# Designing a nanobody against a TerB family protein

The target is a TerB family tellurite resistance protein from a Rhodothermales bacterium.

Target sequence: MSLDERLDDLAFLYVGLAHGSDGRLHFNEFTQIADHLRRWQRPSDSRDVLELVENAIANYDANRVEDAVVRLATGLSGRERAGVMEDLSEIALADRRFLREEAVYILWVSRRWGIGQSDASGSFSTVLRAALAGF

Starting nanobody, numbered sequentially along the chain: QVQLVETGGGLVQAGGSLRLSCAASGNTFNITQMGWFRQAPGKQRELVAAISILGITFYADSVKGRFTISRDNTKGSVYLQMNSLKPEDTAVYYCAALARGSRSDHDFYWGRGTQVTVSS

The two are predicted to dock like this:
Amino acid sequence: MSLDERLDDLAFLYVGLAHGSDGRLHFNEFTQIADHLRRWQRPSDSRDVLELVENAIANYDANRVEDAVVRLATGLSGRERAGVMEDLSEIALADRRFLREEAVYILWVSRRWGIGQSDASGSFSTVLRAALAGF
Amino acid sequence: QVQLVETGGGLVQAGGSLRLSCAASGNTFNITQMGWFRQAPGKQRELVAAISILGITFYADSVKGRFTISRDNTKGSVYLQMNSLKPEDTAVYYCAALARGSRSDHDFYWGRGTQVTVSS
């Protein structure tokens, strides 16, 4: 179904955050990504989200992530895009080594989606403050 | 290539205990973490506990204080001691391993699972 394509794009987007850092993966990070993706899964989609994440890791491609960002920019509402920014920020902050590369990635997505920092809250505001203060 | 084989599942009364074991064989040198996932009927797999090669552990909130993960560094085996079992712990329990691949990708390995049934 066409709405299930959104979940595939989100899987690549979220994996892009983890894959683009230092390449270390832990089961906790793997399940953090899956848990956030489950929030977006429609009841009619019976796929195992862990398998979606595993596939996105195995088939990681920067162009595929770029395509996902472009499609999601128009496929998600403003509120939904804000929710995705919160998800990315929560995943990044769960990593004990919150990295400059993760902050750069999150900022890159936020600029592509036109999401400003003026009313940022939650984990996304924490990421923005860390990025502005430097590492 | 890594193969994982679980043992120790079975039927147990609520409040009881079970110990699961996972044997890893094959090319185990690159394994960086092992763990236990479970899948209850009608649910997706969820992480239960994990342990890194450095001994760093993680537990799901639902099992903290009741379950203990450990590993035998010489055998590369991983164990899950499950105490104070509840009916909601009923699931197929899967051993999993995470290894570094030949490029910076990661290889995932899954056992076939062992049934744990906790009766009231």

Nothing here has been measured: every structure and every effect on binding is a prediction.

## The CDR2 and CDR3 contacts

The first variant is F58Y, in CDR2, where the binder's Phe58 rests against Asn28 on a target helix. Computed binding stays about the same, and the starting design remains the running best. Tyr58 keeps the contact with Asn28, while the binder's His106 loses a hydrogen bond to the backbone of target Gly23. The ring probably does the work here, with the added hydroxyl contributing little.

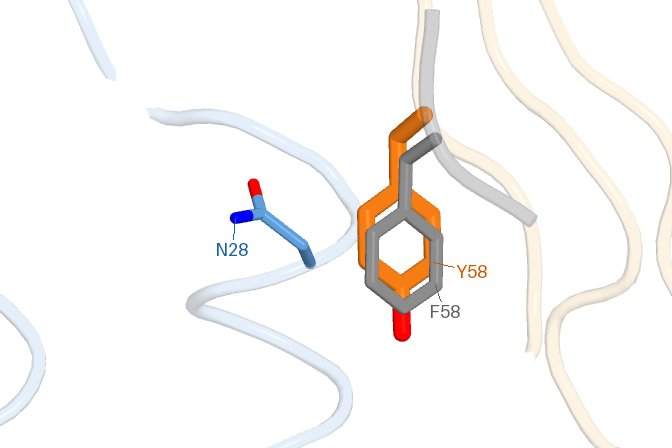
F58Y beside target Asn28, with the old side chain in gray, the new one in orange and the target in blue. The close-ups each come from a single predicted structure, whose polar contacts are dashed; the text counts only contacts that most of the models share.

L98A shortens a CDR3 side chain that lies against target Leu25, His26 and Phe27, where a loop runs into a helix. The variant comes out far behind in the prediction and is dropped. No reliable bound arrangement emerges, so there are no new contacts to inspect. A likely explanation is that alanine's methyl group cannot fill the space leucine occupies, leaving a gap in the hydrophobic center of the interface.

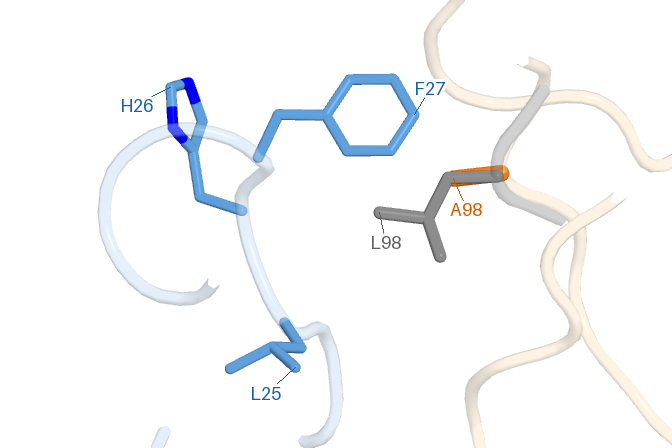
L98A with target Leu25, His26 and Phe27.

Further along CDR3, F108I replaces a ring that spans target Leu25, Phe27, Phe30, Glu54 and Ile57. Predicted affinity is essentially unchanged, and Phe108 stays. Ile108 still reaches Phe27, Phe30 and Glu54, though no longer Leu25 or Ile57. In this background, a branched hydrophobic side chain seems to cover enough of the patch.

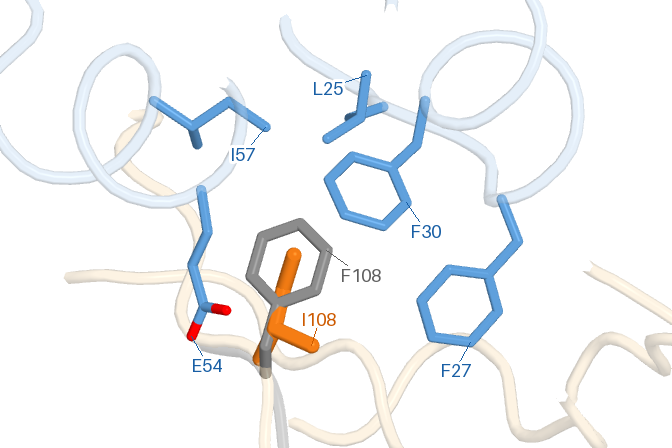
F108I among target Leu25, Phe27, Phe30, Glu54 and Ile57.

F108L puts leucine in place of the same ring, with its contacts from target Leu25 across to Ile57. This change is expected to reduce affinity and is not kept. Leu108 touches the same target residues as isoleucine does, and the binder's Gln44 loses its hydrogen bond to the backbone of target Arg47. The local contacts do not explain why the isomers differ, although their different branching may affect the fit.

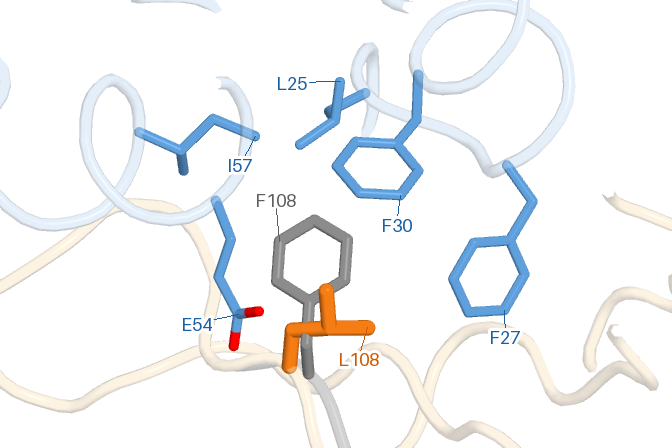
F108L among target Leu25, Phe27, Phe30, Glu54 and Ile57.

D105N removes the charge from the binder's Asp105, a CDR3 residue hydrogen-bonded to target His19. The variant comes out level in the prediction, so the aspartate stays. Asn105 gives up His19 and only grazes target Ile57 and Ala58, and the bond from binder Gln44 to target Arg47 is again absent. Neither hydrogen bond appears essential, which also argues against blaming the Arg47 bond for the F108L result.

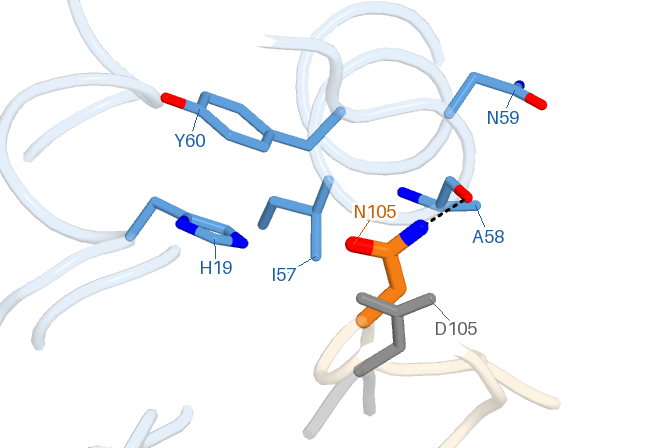
D105N with target His19, Ile57 and Ala58 among the residues drawn.

F108Y adds a hydroxyl to the binder ring that sits against target Leu25, Phe27, Phe30, Glu54 and Ile57. Computed binding holds steady, and the running best is unchanged. Tyr108 hydrogen-bonds to the Leu25 backbone and keeps the ring's other partners. Nearby, binder Gly101 gains a backbone hydrogen bond to target Arg24, and binder Asp107 a salt bridge with it. However, binder His106 loses its bonds to the backbone of target Gly23 and Leu25, and binder Leu98 parts from Leu25. The gains and losses plausibly cancel.

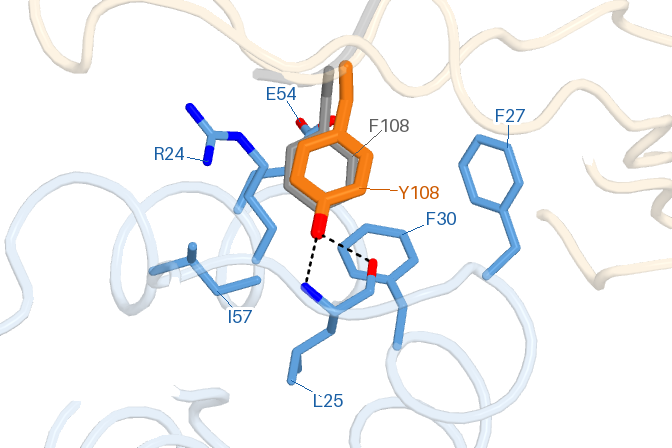
F108Y with target Arg24, Leu25, Phe27, Phe30, Glu54 and Ile57.

## The periphery and the patch around target Phe27

L54D changes the binder's Leu54, a CDR2 residue with no persistent target contact. Computed binding goes up sharply, and this variant becomes the running best, so Asp54 is carried forward. The aspartate has no lasting partner on the target either, and the only difference elsewhere is that binder Phe37 leaves target Thr31. The contacts do not explain the gain. Replacing a presumably exposed hydrophobic group with a charged one might favor a useful loop conformation, but that is conjecture.

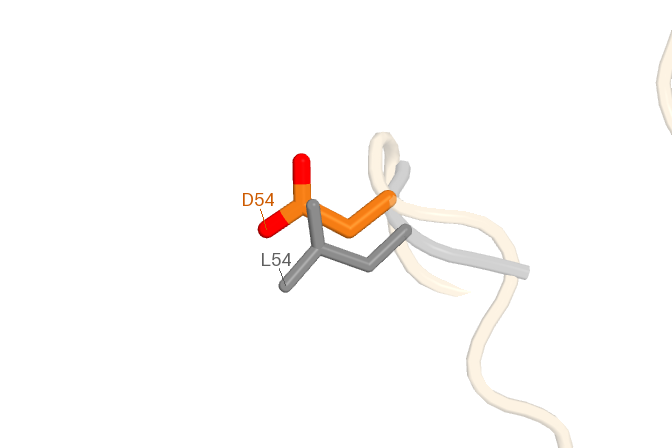
L54D in the binder, with no target residue near enough to be drawn.

On this background, L98I moves the branch point of the side chain that meets target Leu25, His26 and Phe27. The prediction shows no real difference, and Leu98 is retained. Ile98 holds Leu25 and Phe27 but lets go of His26, while binder Phe37 regains target Thr31. Taken with the alanine variant, this suggests that hydrophobic bulk matters more at position 98 than exact shape.

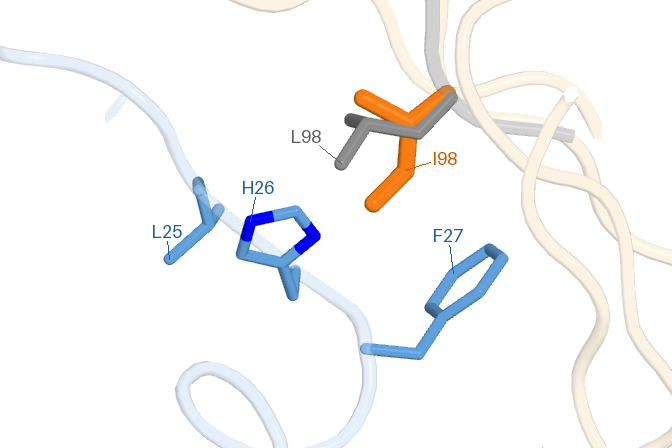
L98I with target Leu25, His26 and Phe27.

F108K puts a flexible, positively charged side chain where the ring meets target Leu25, Phe27, Phe30, Glu54 and Ile57. It is expected to reduce affinity greatly and is discarded. The binder no longer has a dependable modelled position on the target. Although lysine could in principle pair with Glu54, the rest of the patch is nonpolar, and burying a charge there probably costs more than a salt bridge could repay.

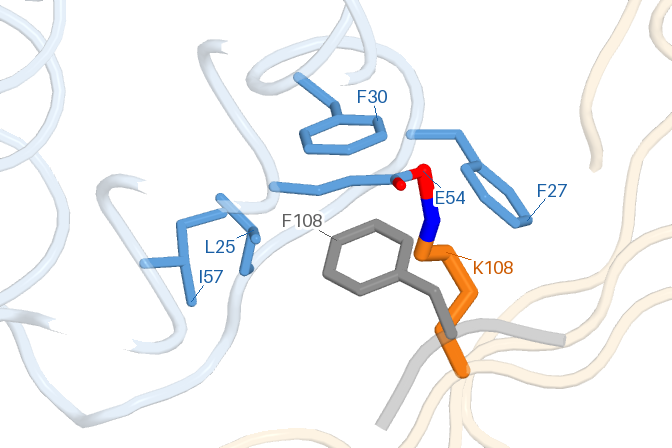
F108K among target Leu25, Phe27, Phe30, Glu54 and Ile57.

In CDR1, T32I replaces a threonine that has no consistent contact with the target. The variant comes out ahead in the prediction, making L54D+T32I the running best. Ile32 brushes the target loop at Gly23, Leu25 and His26. Elsewhere, binder Gln44, Leu47 and Leu98 gain contacts with target Asp48, Asn28 and Phe30, respectively, while binder Phe37, Arg45 and Ala50 lose theirs with target Phe30, Leu50 and Phe27. The benefit may come from extra nonpolar surface beside the loop, from this wider resettling, or from both.

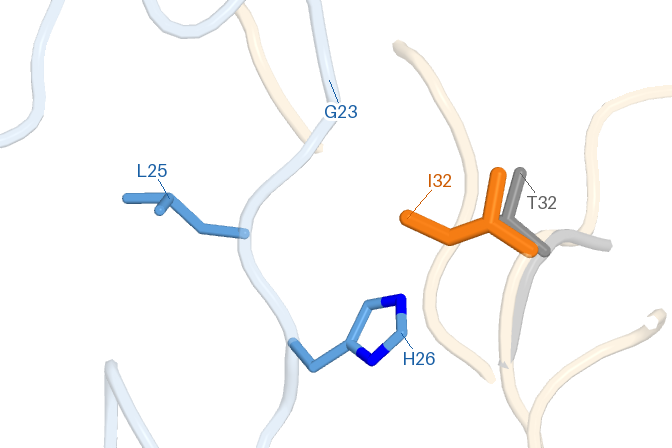
T32I beside target Gly23, Leu25 and His26.

Next door, Q33E changes a glutamine that lies against target His26 and Phe27 and hydrogen-bonds to the Phe27 backbone. Computed binding goes down, so Gln33 stays. Glu33 keeps those same contacts, hydrogen bond included, although others shift and binder Leu98 loses target Phe30. Since the two side chains are nearly identical in shape, the likely cost is that of partly shielding a carboxylate from water.

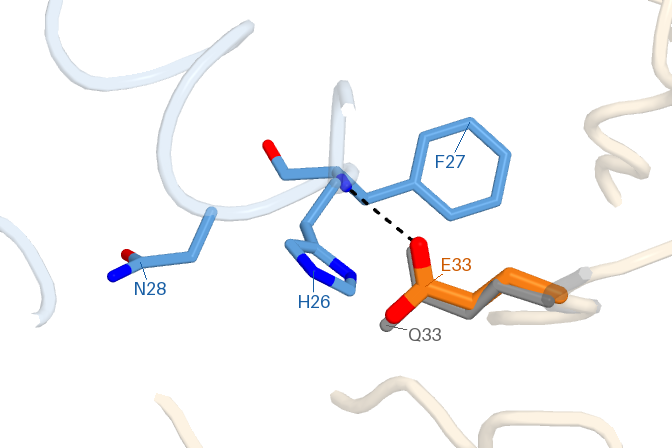
Q33E with target His26, Phe27 and Asn28.

F108I is now made in the L54D+T32I background, where Phe108 touches target Phe27, Phe30, Glu54 and Ile57. Here it comes out behind in the prediction and is set aside. Ile108 loses Ile57, and the contacts that binder Gln44, Leu47 and Leu98 gained with T32I disappear. The resettled interface may depend more on the ring's reach. A change that is neutral in one background need not stay neutral in another.

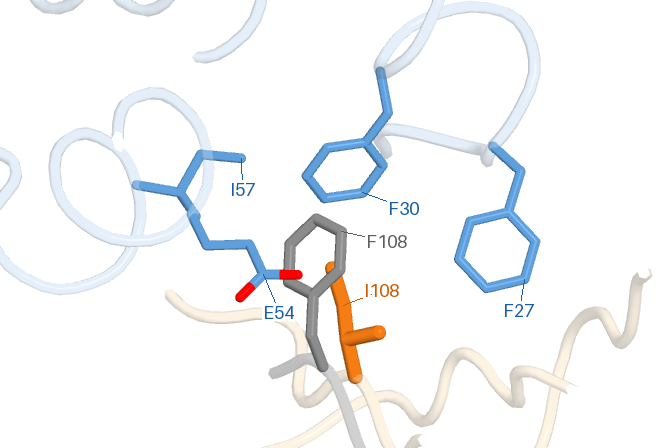
F108I with target Phe27, Phe30, Glu54 and Ile57.

## The rim along the target loop

D107L makes a CDR3 position hydrophobic, replacing an aspartate that has no stable target partner in the running best. The change is expected to reduce affinity and is not adopted. Leu107 finds no partner either. Binder Arg100 gains a hydrogen bond to the backbone of target Gly23, but binder Ser104 leaves target Ile57 and binder Asp105 loses its bond to the backbone of target Gly20. Asp107 may therefore act indirectly, by helping to shape CDR3.

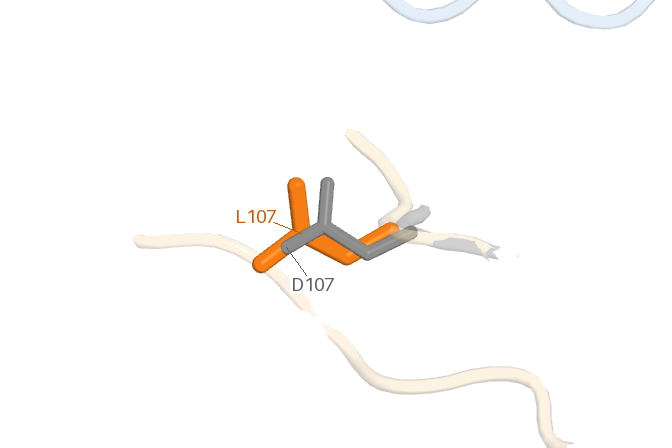
D107L in the binder, with no target residue close enough to show.

S52D brings a charge to a CDR2 position where serine just skims target His26. Computed binding goes down, and Ser52 is kept. Asp52 makes only the same glancing contact, while binder Gln44, Arg100 and Ser104 lose touch with target Asp48, Gly23 and Ile57, respectively. A larger, charged group without a good partner probably disturbs the rim. The predicted benefit of aspartate at binder position 54 does not extend to this nearby site.

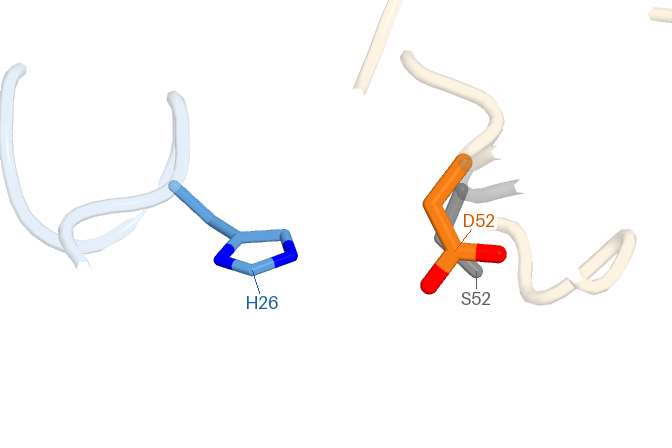
S52D beside target His26.

R100G removes the side chain of a CDR3 arginine that leans on target Gly23. The prediction puts this variant behind the running best, which keeps Arg100. Gly100 makes no sustained contact. Binder His106 picks up target Arg24, but binder Ser104 loses target Ile57, and binder Gln44 loses its links to target Arg47 and Asp48. Both the missing contact and the flexibility that glycine gives a loop could contribute.

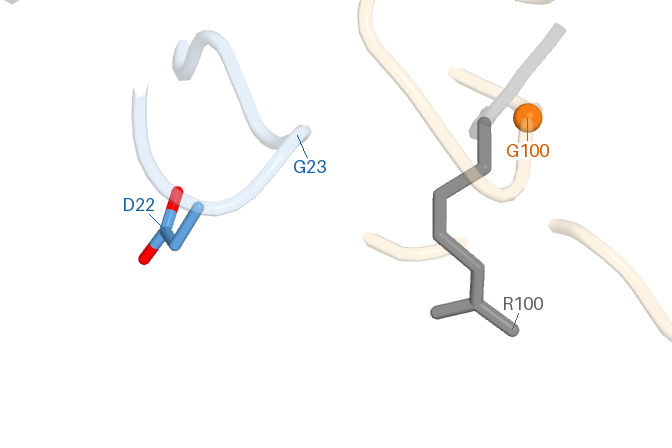
R100G with target Asp22 and Gly23.

## The helix at target Phe27 and Asn28

F58L exchanges the CDR2 ring that rests on target Asn28 for an aliphatic side chain. Computed binding goes down steeply, and the change is rejected. Leu58 still touches Asn28, but binder Leu47 loses target Phe27 and Asn28, and binder Gln33 loses target His26, while binder Phe37 and Ala50 gain contacts on the helix. Given that tyrosine is tolerated, a flat ring may be what seats this part of the binder.

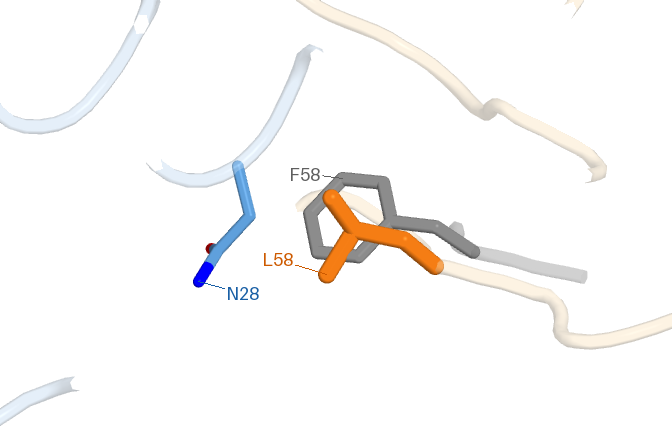
F58L beside target Asn28.

Q33H puts an imidazole in place of the amide that contacts target His26 and Phe27 and bonds to the Phe27 backbone. This variant falls far behind in the prediction, and Gln33 remains. His33 touches both residues but lacks the hydrogen bond, and binder Leu98 trades target His26 and Phe30 for Leu25. The rigid ring probably cannot reproduce glutamine's bonding geometry. That would fit the milder loss with glutamate, which keeps the bond.

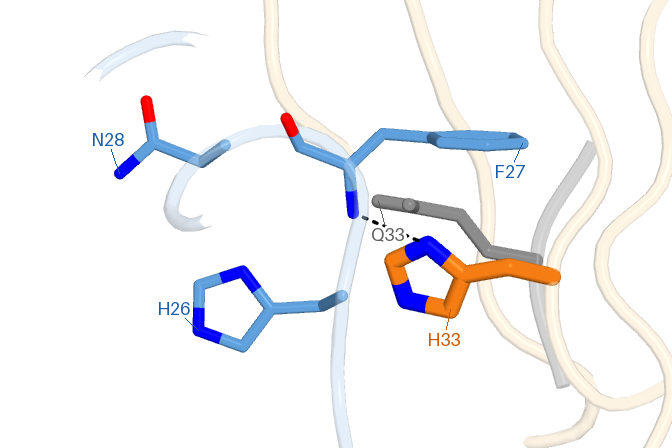
Q33H with target His26, Phe27 and Asn28.

F58E places a carboxylate where the binder's ring meets target Asn28. It is expected to reduce affinity, and the running best stands. Glu58 stays in contact with Asn28, but binder Leu47 loses that residue, and binder Leu98 and Arg100 lose target Phe30 and Gly23, respectively. The predicted penalty is smaller than with leucine, so hydrophobicity alone seems a poor guide here. What both substitutions lack is the aromatic ring.

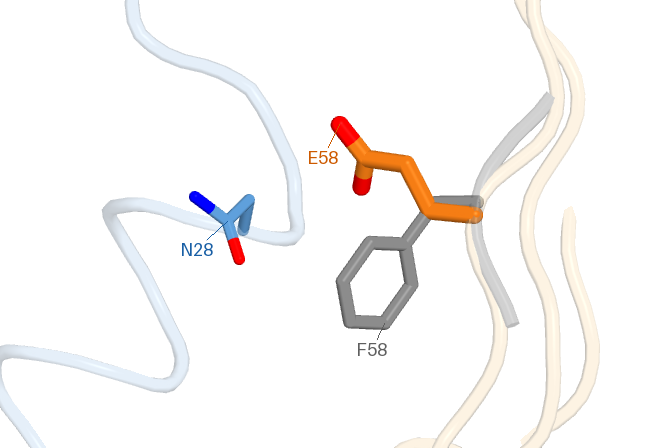
F58E beside target Asn28.

## The interface as a whole

The best design overall is T32I+L54D. Together these changes are expected to enhance affinity greatly over the starting nanobody, and the interface is predicted with confidence.

Final sequence: QVQLVETGGGLVQAGGSLRLSCAASGNTFNIIQMGWFRQAPGKQRELVAAISIDGITFYADSVKGRFTISRDNTKGSVYLQMNSLKPEDTAVYYCAALARGSRSDHDFYWGRGTQVTVSS

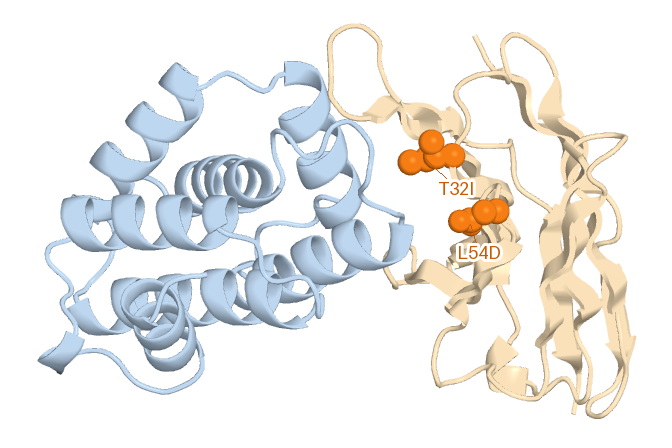
The whole final complex, with the target in pale blue, the binder in pale orange and the side chains changed by T32I+L54D as orange spheres.

The predictions favor a binder that surrounds target Phe27 with nonpolar side chains, here Phe37, Leu47, Ala96, Leu98 and Phe108. Binder position 98 needs bulk, from leucine or isoleucine. Position 108 does most reliably with phenylalanine, which tyrosine matches in the starting background, while isoleucine depends on context and leucine falls behind. Position 58 prefers an aromatic ring against target Asn28, and position 33 a neutral glutamine that can bond to the backbone of target Phe27.

Around that center, the predictions favor isoleucine at binder position 32 and, for reasons the contacts leave open, aspartate at 54. They also favor keeping the binder's Ser52, Arg100 and Asp107, whereas position 105 accepts asparagine. In the framework, Gln44 hydrogen-bonds to target Arg38 and Gln41, and Trp110 to target Glu54, though no variant tests either. The changes to avoid, by these predictions, are adding charge at 33, 52 or 108, cutting back the side chain at 98 or 100, removing the ring at 58, and giving up the hydrogen bond at 33.